Side-chain changes in a nanobody against an HNH endonuclease

The surface of the HNH endonuclease that this nanobody covered was built around a helix with a hydrophobic face and an acidic end. Beside it lay several loops and a second helix carrying both positive and negative charge. All structures and binding changes described here were predicted by computation, not observed in experiments.

Target sequence: MKEDKAGKGAVRWADVIEITAVNLANKARATVASSNGQQVSRTVKNKDLRFAPADDFKKYIEALIKDQEGRCAITGIEMQHFGREDDPQLLCSLDRIDSDGHYEPGNLQIVCRFVNRWKSDTKDDEFRRLVALVRCAGDPG

Starting nanobody sequence: QLQLVESGGGLVQAGGSMRLSCAASRNIYVYEMGWHRQAPGKQRELVAKIIVGITDYADSVKGRFTISRDNTKNTVYLQMNSLKVEDTAVYYCAALLSRRSGPYWGQGTQVTVSS

This is the structural model for those sequences.
């Protein structure tokens, strides 16, 4: 059985997801390492990685991508994967639902990179409300 | 869409044991899975929950009930030991991915503990 959602060519979908998950886990670990002890008065003071053993973090990200059927959690747009993307703005990006919280079960979703940048530290519910407004608005032609 | 189907309820004598099952229509690894119960005339209350391997229990059932999951079968269990008459309720399975969406609920299964 071959998985066709893996993008270009006959690459296995499971392998594509695993590569993405490793990349996202590594980026999150780097973020945690650089943020410890950082003084940020209005945002995250210290971020923790709340997965043990460390392999559970990668497995959790893989499972999120599969549960989301490869689509952005907020917009539903089909995401692209590291090393196989045509549009880097559509790459998977790891988002903490509560940006003041930790990398932990229940606080994570996968979104397009551009969505993560636009959301920034806006509250998840408020951002989704704004996206819904955009979707309902007509083209300002 | 996630569907949840409970089974295993019924009549049991006080002091007895019973295991409830909740079969999910898809992989549940990333979901917070829980059991809730509702006795007649009372509000639905959380009994137990599990996410990734972290469990939490209502004080009234600690040491008597155990929540567990089998990810290969997409199934969550509630093992109920040392049952009391006050455990009589309809038991509901719930799945929650995050606070941004309401939980998915099963249809419920009746547990009746007779003295």
């Amino acid at each position: 059985m071959k998985e066709d959602k893996a993008g270009k060519g006959a690459v296995r979908w499971a392998d594509v997801i695993e590569i993405t998950a490793v990349n996202l886990a590594n980026k999150a670990r780097a973020t945690v390492a650089s943020s410890n002890g950082q003084q940020v008065s209005r945002t995250v003071k210290n971020k923790d990685l709340r997965f043990a053993p460390a392999d559970d973090f990668k497995k959790y990200i893989e499972a999120l991508i599969k549960d989301q059927e490869g689509r952005c959690a907020i917009t539903g747009i089909e995401m692209q994967h590291f090393g196989r993307e045509d549009d880097p703005q559509l790459l998977c990006s790891l988002d903490r639902i509560d940006s003041d919280g930790h990398y932990e079960p229940g606080n994570l979703q996968i979104v397009c990179r551009f969505v993560n940048r636009w959301k920034s530290d806006t509250k998840d519910d408020e951002f989704r409300r704004l996206v819904a407004l955009v979707r309902c608005a007509g083209d300002p032609g | 869409q996630l569907q949840l189907v409970e089974s295993g309820g019924g009549l049991v004598q006080a002091g007895g044991s019973m295991r409830l099952s909740c079969a999910a229509s898809r992989n549940i690894y990333v979901y917070e899975m829980g059991w809730h119960r509702q006795a007649p005339g009372k509000q639905r209350e959380l009994v137990a929950k599990i996410i990734v391997g972290i469990t939490d229990y209502a004080d009234s059932v600690k040491g008597r009930f155990t929540i567990s999951r089998d990810n290969t079968k997409n199934t969550v269990y509630l093992q109920m030991n040392s049952l009391k008459v006050e455990d009589t309720a309809v038991y509901y399975c719930a799945a929650l991915l995050s606070r941004r969406s309401g939980p998915y609920w099963g249809q419920g299964t009746q547990v009746t503990v007779s003295s």

The nanobody's first binding loop, CDR1, lay along target Y60, A63, L64 and D67. CDR2 met target Y60 and P105, and CDR3 reached target Q109 and R128. Each variant was made from the incumbent, the best design so far, and compared with it.

The first variant combined V30→I and I51→E. Binder V30 had sat against target Y60, A63, L64 and D67, and binder I51 against target P105. The incumbent was predicted to remain the better binder. The variant could not be placed reliably on the target. A larger residue may have crowded the helix, or a charge may have suited the proline poorly, but the two effects could not be separated.

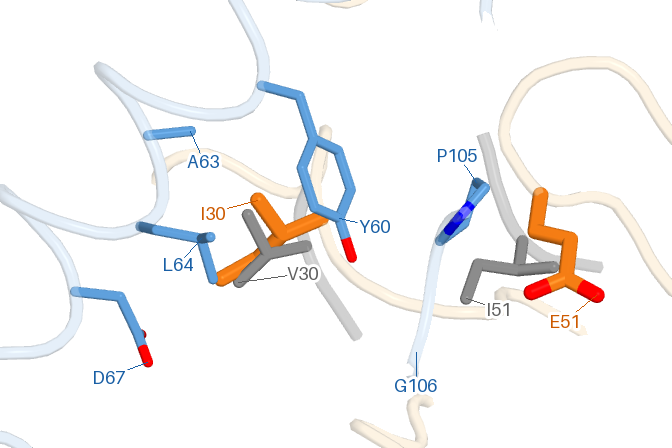
V30→I and I51→E are shown near target Y60, A63, L64, D67 and P105, with old side chains gray, new ones orange and target residues blue. The close-ups each come from a single predicted structure, whose polar contacts are dashed; a bond that most other predictions lack is treated as absent in the text.

R26→N replaced a binder arginine that formed salt bridges with target D67 and E69 and hydrogen-bonded to the D67 backbone. With this mutation introduced, predicted affinity fell. No dependable structure emerged, but asparagine is short and neutral, so it probably gave up the attraction to this acidic patch.

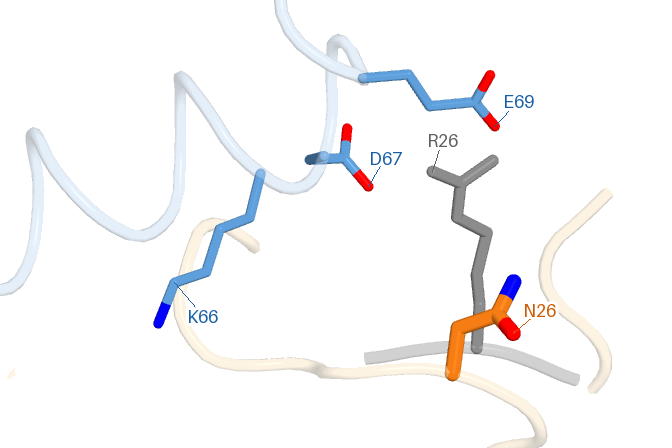
R26→N is shown beside target K66, D67 and E69.

R26→Y and N27→H changed the same arginine along with its neighbor, which only grazed target D67. Computationally, this variant bound far less favorably than the incumbent. Its contacts were uncertain. Loss of the positive charge was again a plausible cause, while the extra damage could have come from either new ring.

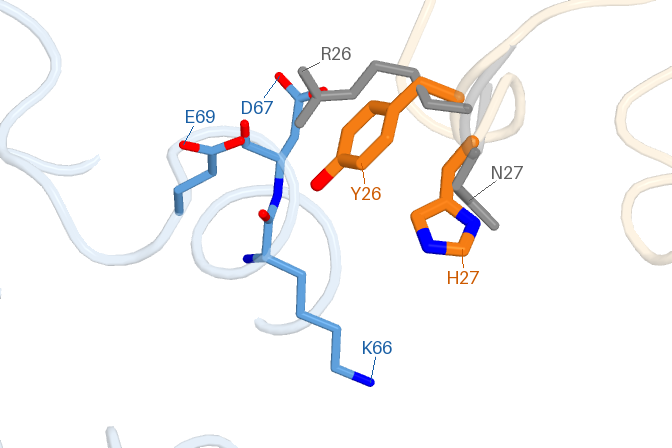
R26→Y and N27→H are overlaid on the earlier pose, near target K66, D67 and E69.

V30→W came paired with L97→H. Binder V30 had rested on the helix face, and binder L97 had brushed target L64, D67 and G106. The incumbent was predicted to be the better binder by a wide margin. The variant had no trustworthy pose, although bulky tryptophan and polar histidine could each have disturbed a close hydrophobic fit.

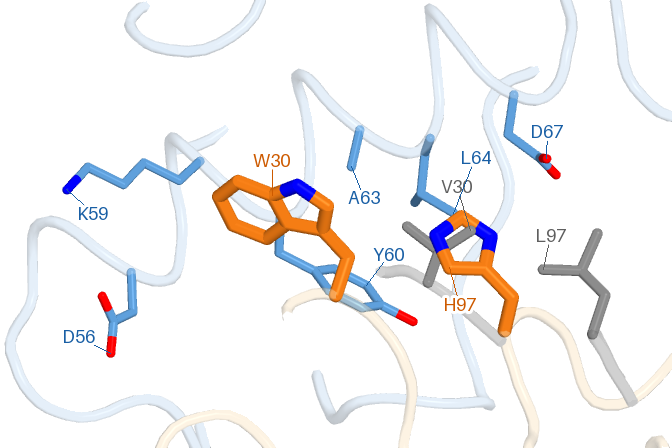
V30→W and L97→H are shown with target D56, K59, Y60, A63, L64 and D67.

I51→L altered the binder side chain lying against target P105. With leucine in place, modelled affinity held steady, and the mutation was not kept. Leucine met the same proline, which suggested that this contact could accept either shape of hydrophobic side chain.

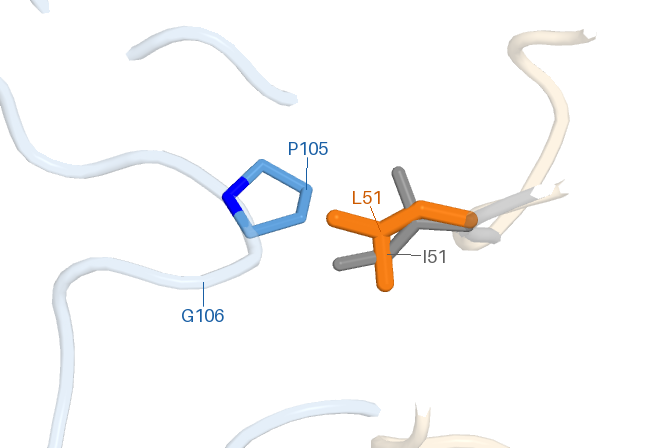
I51→L is shown next to target P105 and G106.

Y29→H exchanged the binder ring that leaned on target Y60 and A63. Computationally, the variant bound comparably to the incumbent, which stayed. The histidine touched and hydrogen-bonded to target D56, and the nanobody shifted. Binder V30 left target A63, L64 and D67 and picked up K59, while binder L97 gained packing and a backbone hydrogen bond with target Y60. These gains and losses apparently cancelled.

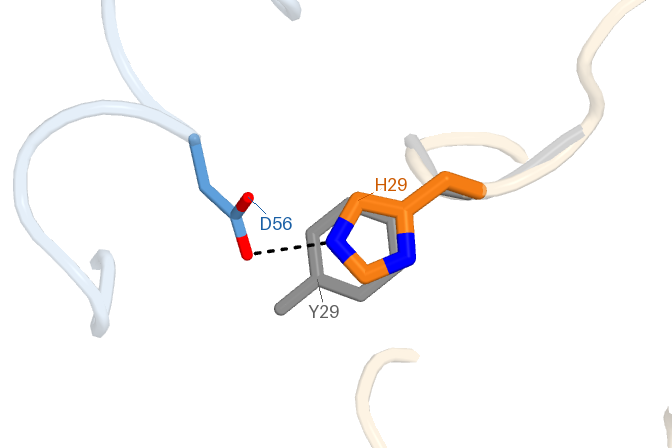
Y29→H is shown with target D56, the old binder overlaid on the new pose.

L97→I changed the binder leucine that lightly touched target L64, D67 and G106. The variant was predicted to match the incumbent and was not carried forward. The isoleucine only skimmed target D67, so there was probably little packing to win or lose.

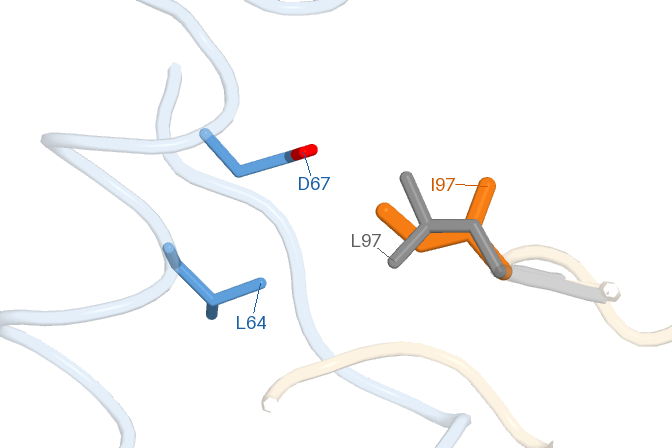
Binder L97→I is shown near target L64 and D67.

V30→W was then made alone, replacing the valine nestled among target Y60, A63, L64 and D67. Predicted affinity dropped. No reliable pose was found, but tryptophan was probably too large for a space that suited valine. The loss was smaller than when L97→H accompanied it, suggesting that the histidine had added a cost in that pair.

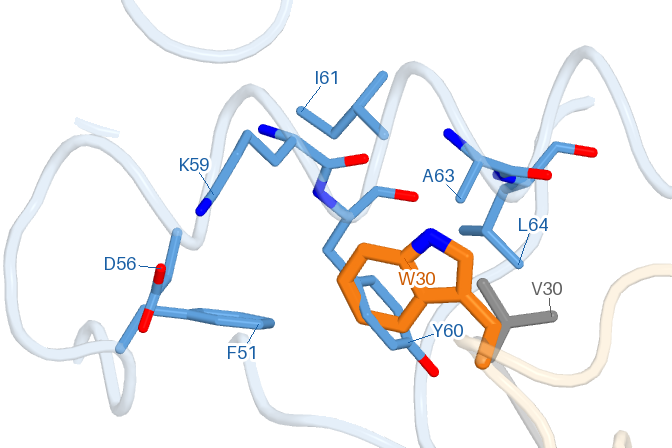
V30→W is overlaid on the earlier pose, among target residues including F51, Y60, A63 and L64.

R99→I replaced a CDR3 arginine that had no consistent contact with the target. Computationally, the variant bound unfavorably compared with the incumbent. Its placement was uncertain, and the starting contacts did not explain the loss. An effect on loop shape or overall charge was possible.

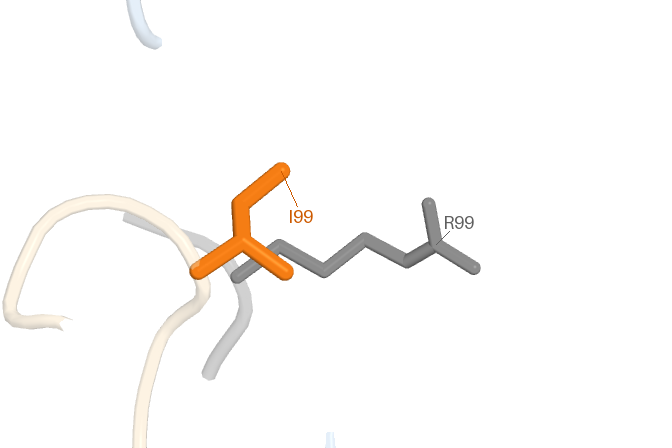
R99→I is overlaid on the earlier pose, with no target residue close enough to draw.

V30→I returned together with V52→Y. Both binder valines had touched target Y60, with V30 also on the rest of the helix face and V52 on target P105. The prediction left the incumbent as the better binder. The new contacts could not be assigned, and either enlargement might have caused crowding. Both variants containing V30→I had now lost, but neither tested it alone.

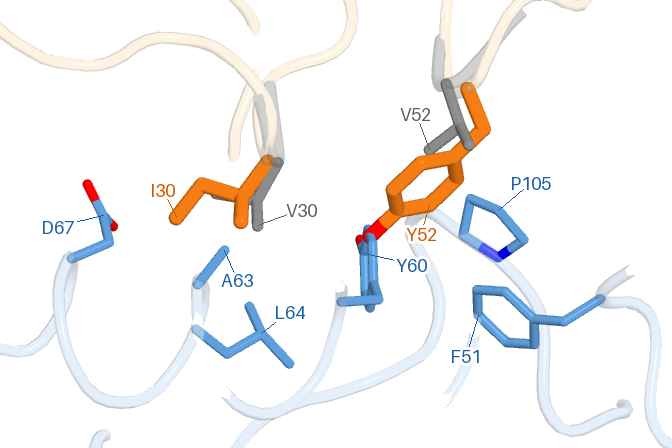
V30→I and V52→Y are overlaid on the earlier pose, with target F51, Y60, A63, L64, D67 and P105.

Y31→R removed a binder tyrosine that both lay against target D67 and hydrogen-bonded to it. With arginine introduced, computed affinity fell. The variant gave no convincing pose. Although arginine can pair with aspartate, the opposite charge seemed no substitute for the tyrosine's ring and well-placed hydroxyl.

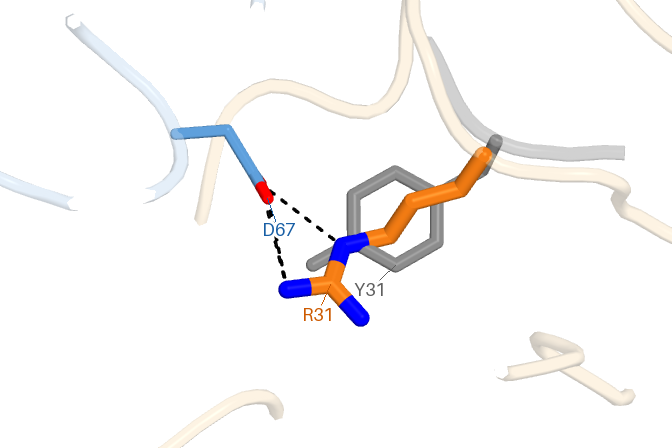
Y31→R is shown beside target D67.

Y31→N and R100→F changed two loops at once. Binder Y31 had held target D67, while binder R100 had hydrogen-bonded to target Q109 and pressed against the similarly charged target R128. Computationally, this variant bound much less favorably than the incumbent. Its geometry was unresolved. Losing the tyrosine plausibly hurt again, but the phenylalanine's share was unknown.

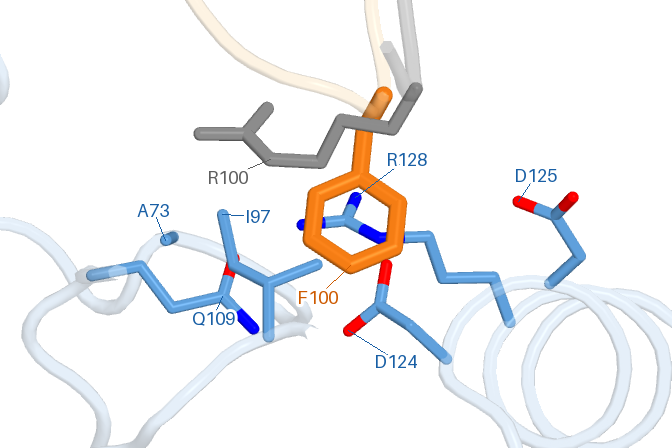
R100→F is overlaid on the earlier pose, near target I97, Q109, D124 and R128.

V52→L lengthened the binder side chain that touched target Y60 and P105. The variant was predicted to outperform the incumbent, and it took its place. Leucine packed against target F51 and Y60, and a backbone-to-backbone hydrogen bond appeared between binder R99 and target G106. The added reach probably let leucine fill the space beside the two aromatic rings. Tyrosine may have been too bulky or rigid for that space, though it had been tried only alongside V30→I.

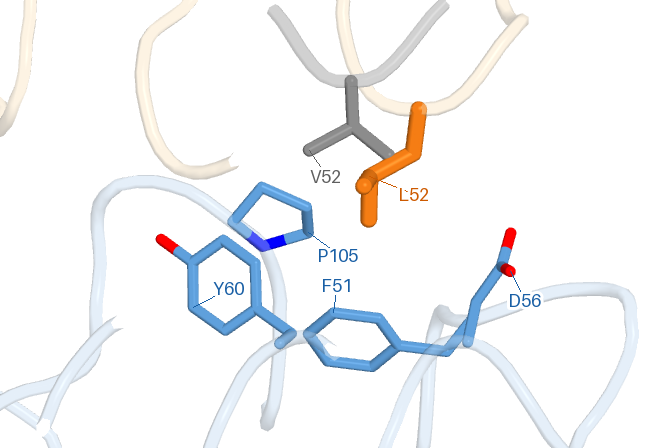
V52→L is shown with target F51, D56, Y60 and P105.

R26→K and R100→N were added to the design carrying L52. In that incumbent, binder R26 formed a salt bridge with target D67, and binder R100 formed one with target D124 while lying against target R128. With both mutations introduced, predicted affinity rose, and both were kept. Lysine preserved the bridge to D67. Asparagine hydrogen-bonded to D124 and touched target I97, as binder R99 now did too. Relief of repulsion from R128 was a reasonable explanation, but neither mutation could be credited alone.

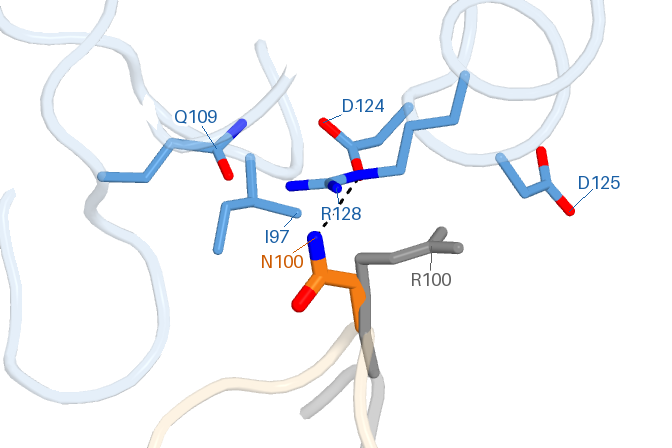
R100→N is shown among target I97, Q109, D124, D125 and R128.

I54→G and S98→N were made on this new incumbent. Binder I54 had no lasting target contact, and binder S98 only brushed target I97 and G106. Computationally, the variant bound more favorably and became the incumbent. N98 packed against both target residues, while G54 still made no steady contact. Binder R99 lost its backbone hydrogen bond to target G106, along with a hydrogen bond and packing to target N107. Closer packing by N98 may have outweighed those losses, although glycine could also have helped by changing how CDR2 bent.

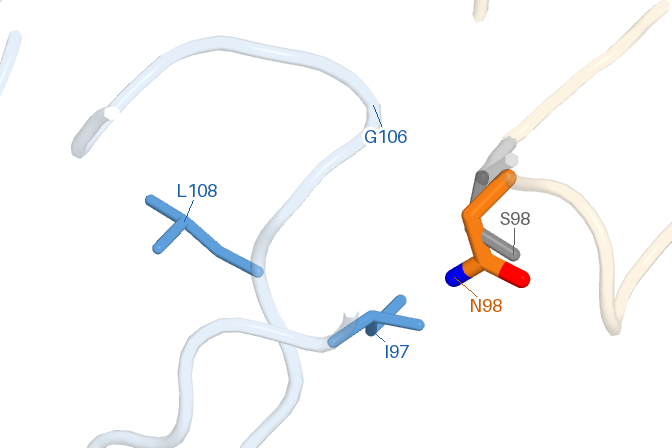
S98→N is shown beside target I97, G106 and L108.

The best design overall carried R26→K, V52→L, I54→G, S98→N and R100→N. It was predicted to bind far better than the start, and its interface was modelled with confidence.

Final nanobody sequence: QLQLVESGGGLVQAGGSMRLSCAASKNIYVYEMGWHRQAPGKQRELVAKIILGGTDYADSVKGRFTISRDNTKNTVYLQMNSLKVEDTAVYYCAALLNRNSGPYWGQGTQVTVSS

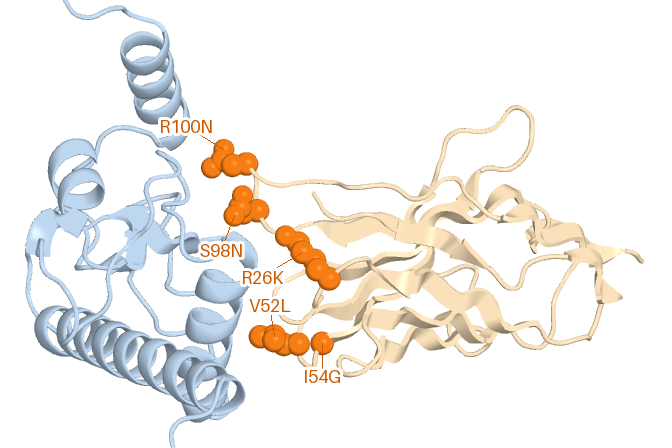
The whole final complex is shown with the target pale blue, the binder pale orange and side chains that differ from the start as orange spheres.

In CDR1, the predictions favored a positive residue at binder position 26 and tyrosine at 31, both engaging target D67, with a compact valine at 30 on the helix face. Position 29 accepted tyrosine or, with a shifted pose, histidine. In CDR2 they favored aliphatic side chains: isoleucine or leucine at 51 against target P105, and leucine at 52, which ended up against target F51 and P105.

In CDR3, the predictions accepted leucine or isoleucine at binder position 97 and preferred arginine to isoleucine at 99. They favored designs with asparagine at 98, against target I97 and G106, and at 100, by target D124 and R128, although each arrived with a second mutation. They argued against removing the charge at 26, replacing the tyrosine at 31 or putting tryptophan at 30. On the weaker evidence of paired mutations, they also discouraged isoleucine at 30, glutamate at 51, tyrosine at 52, histidine at 97 and phenylalanine at 100.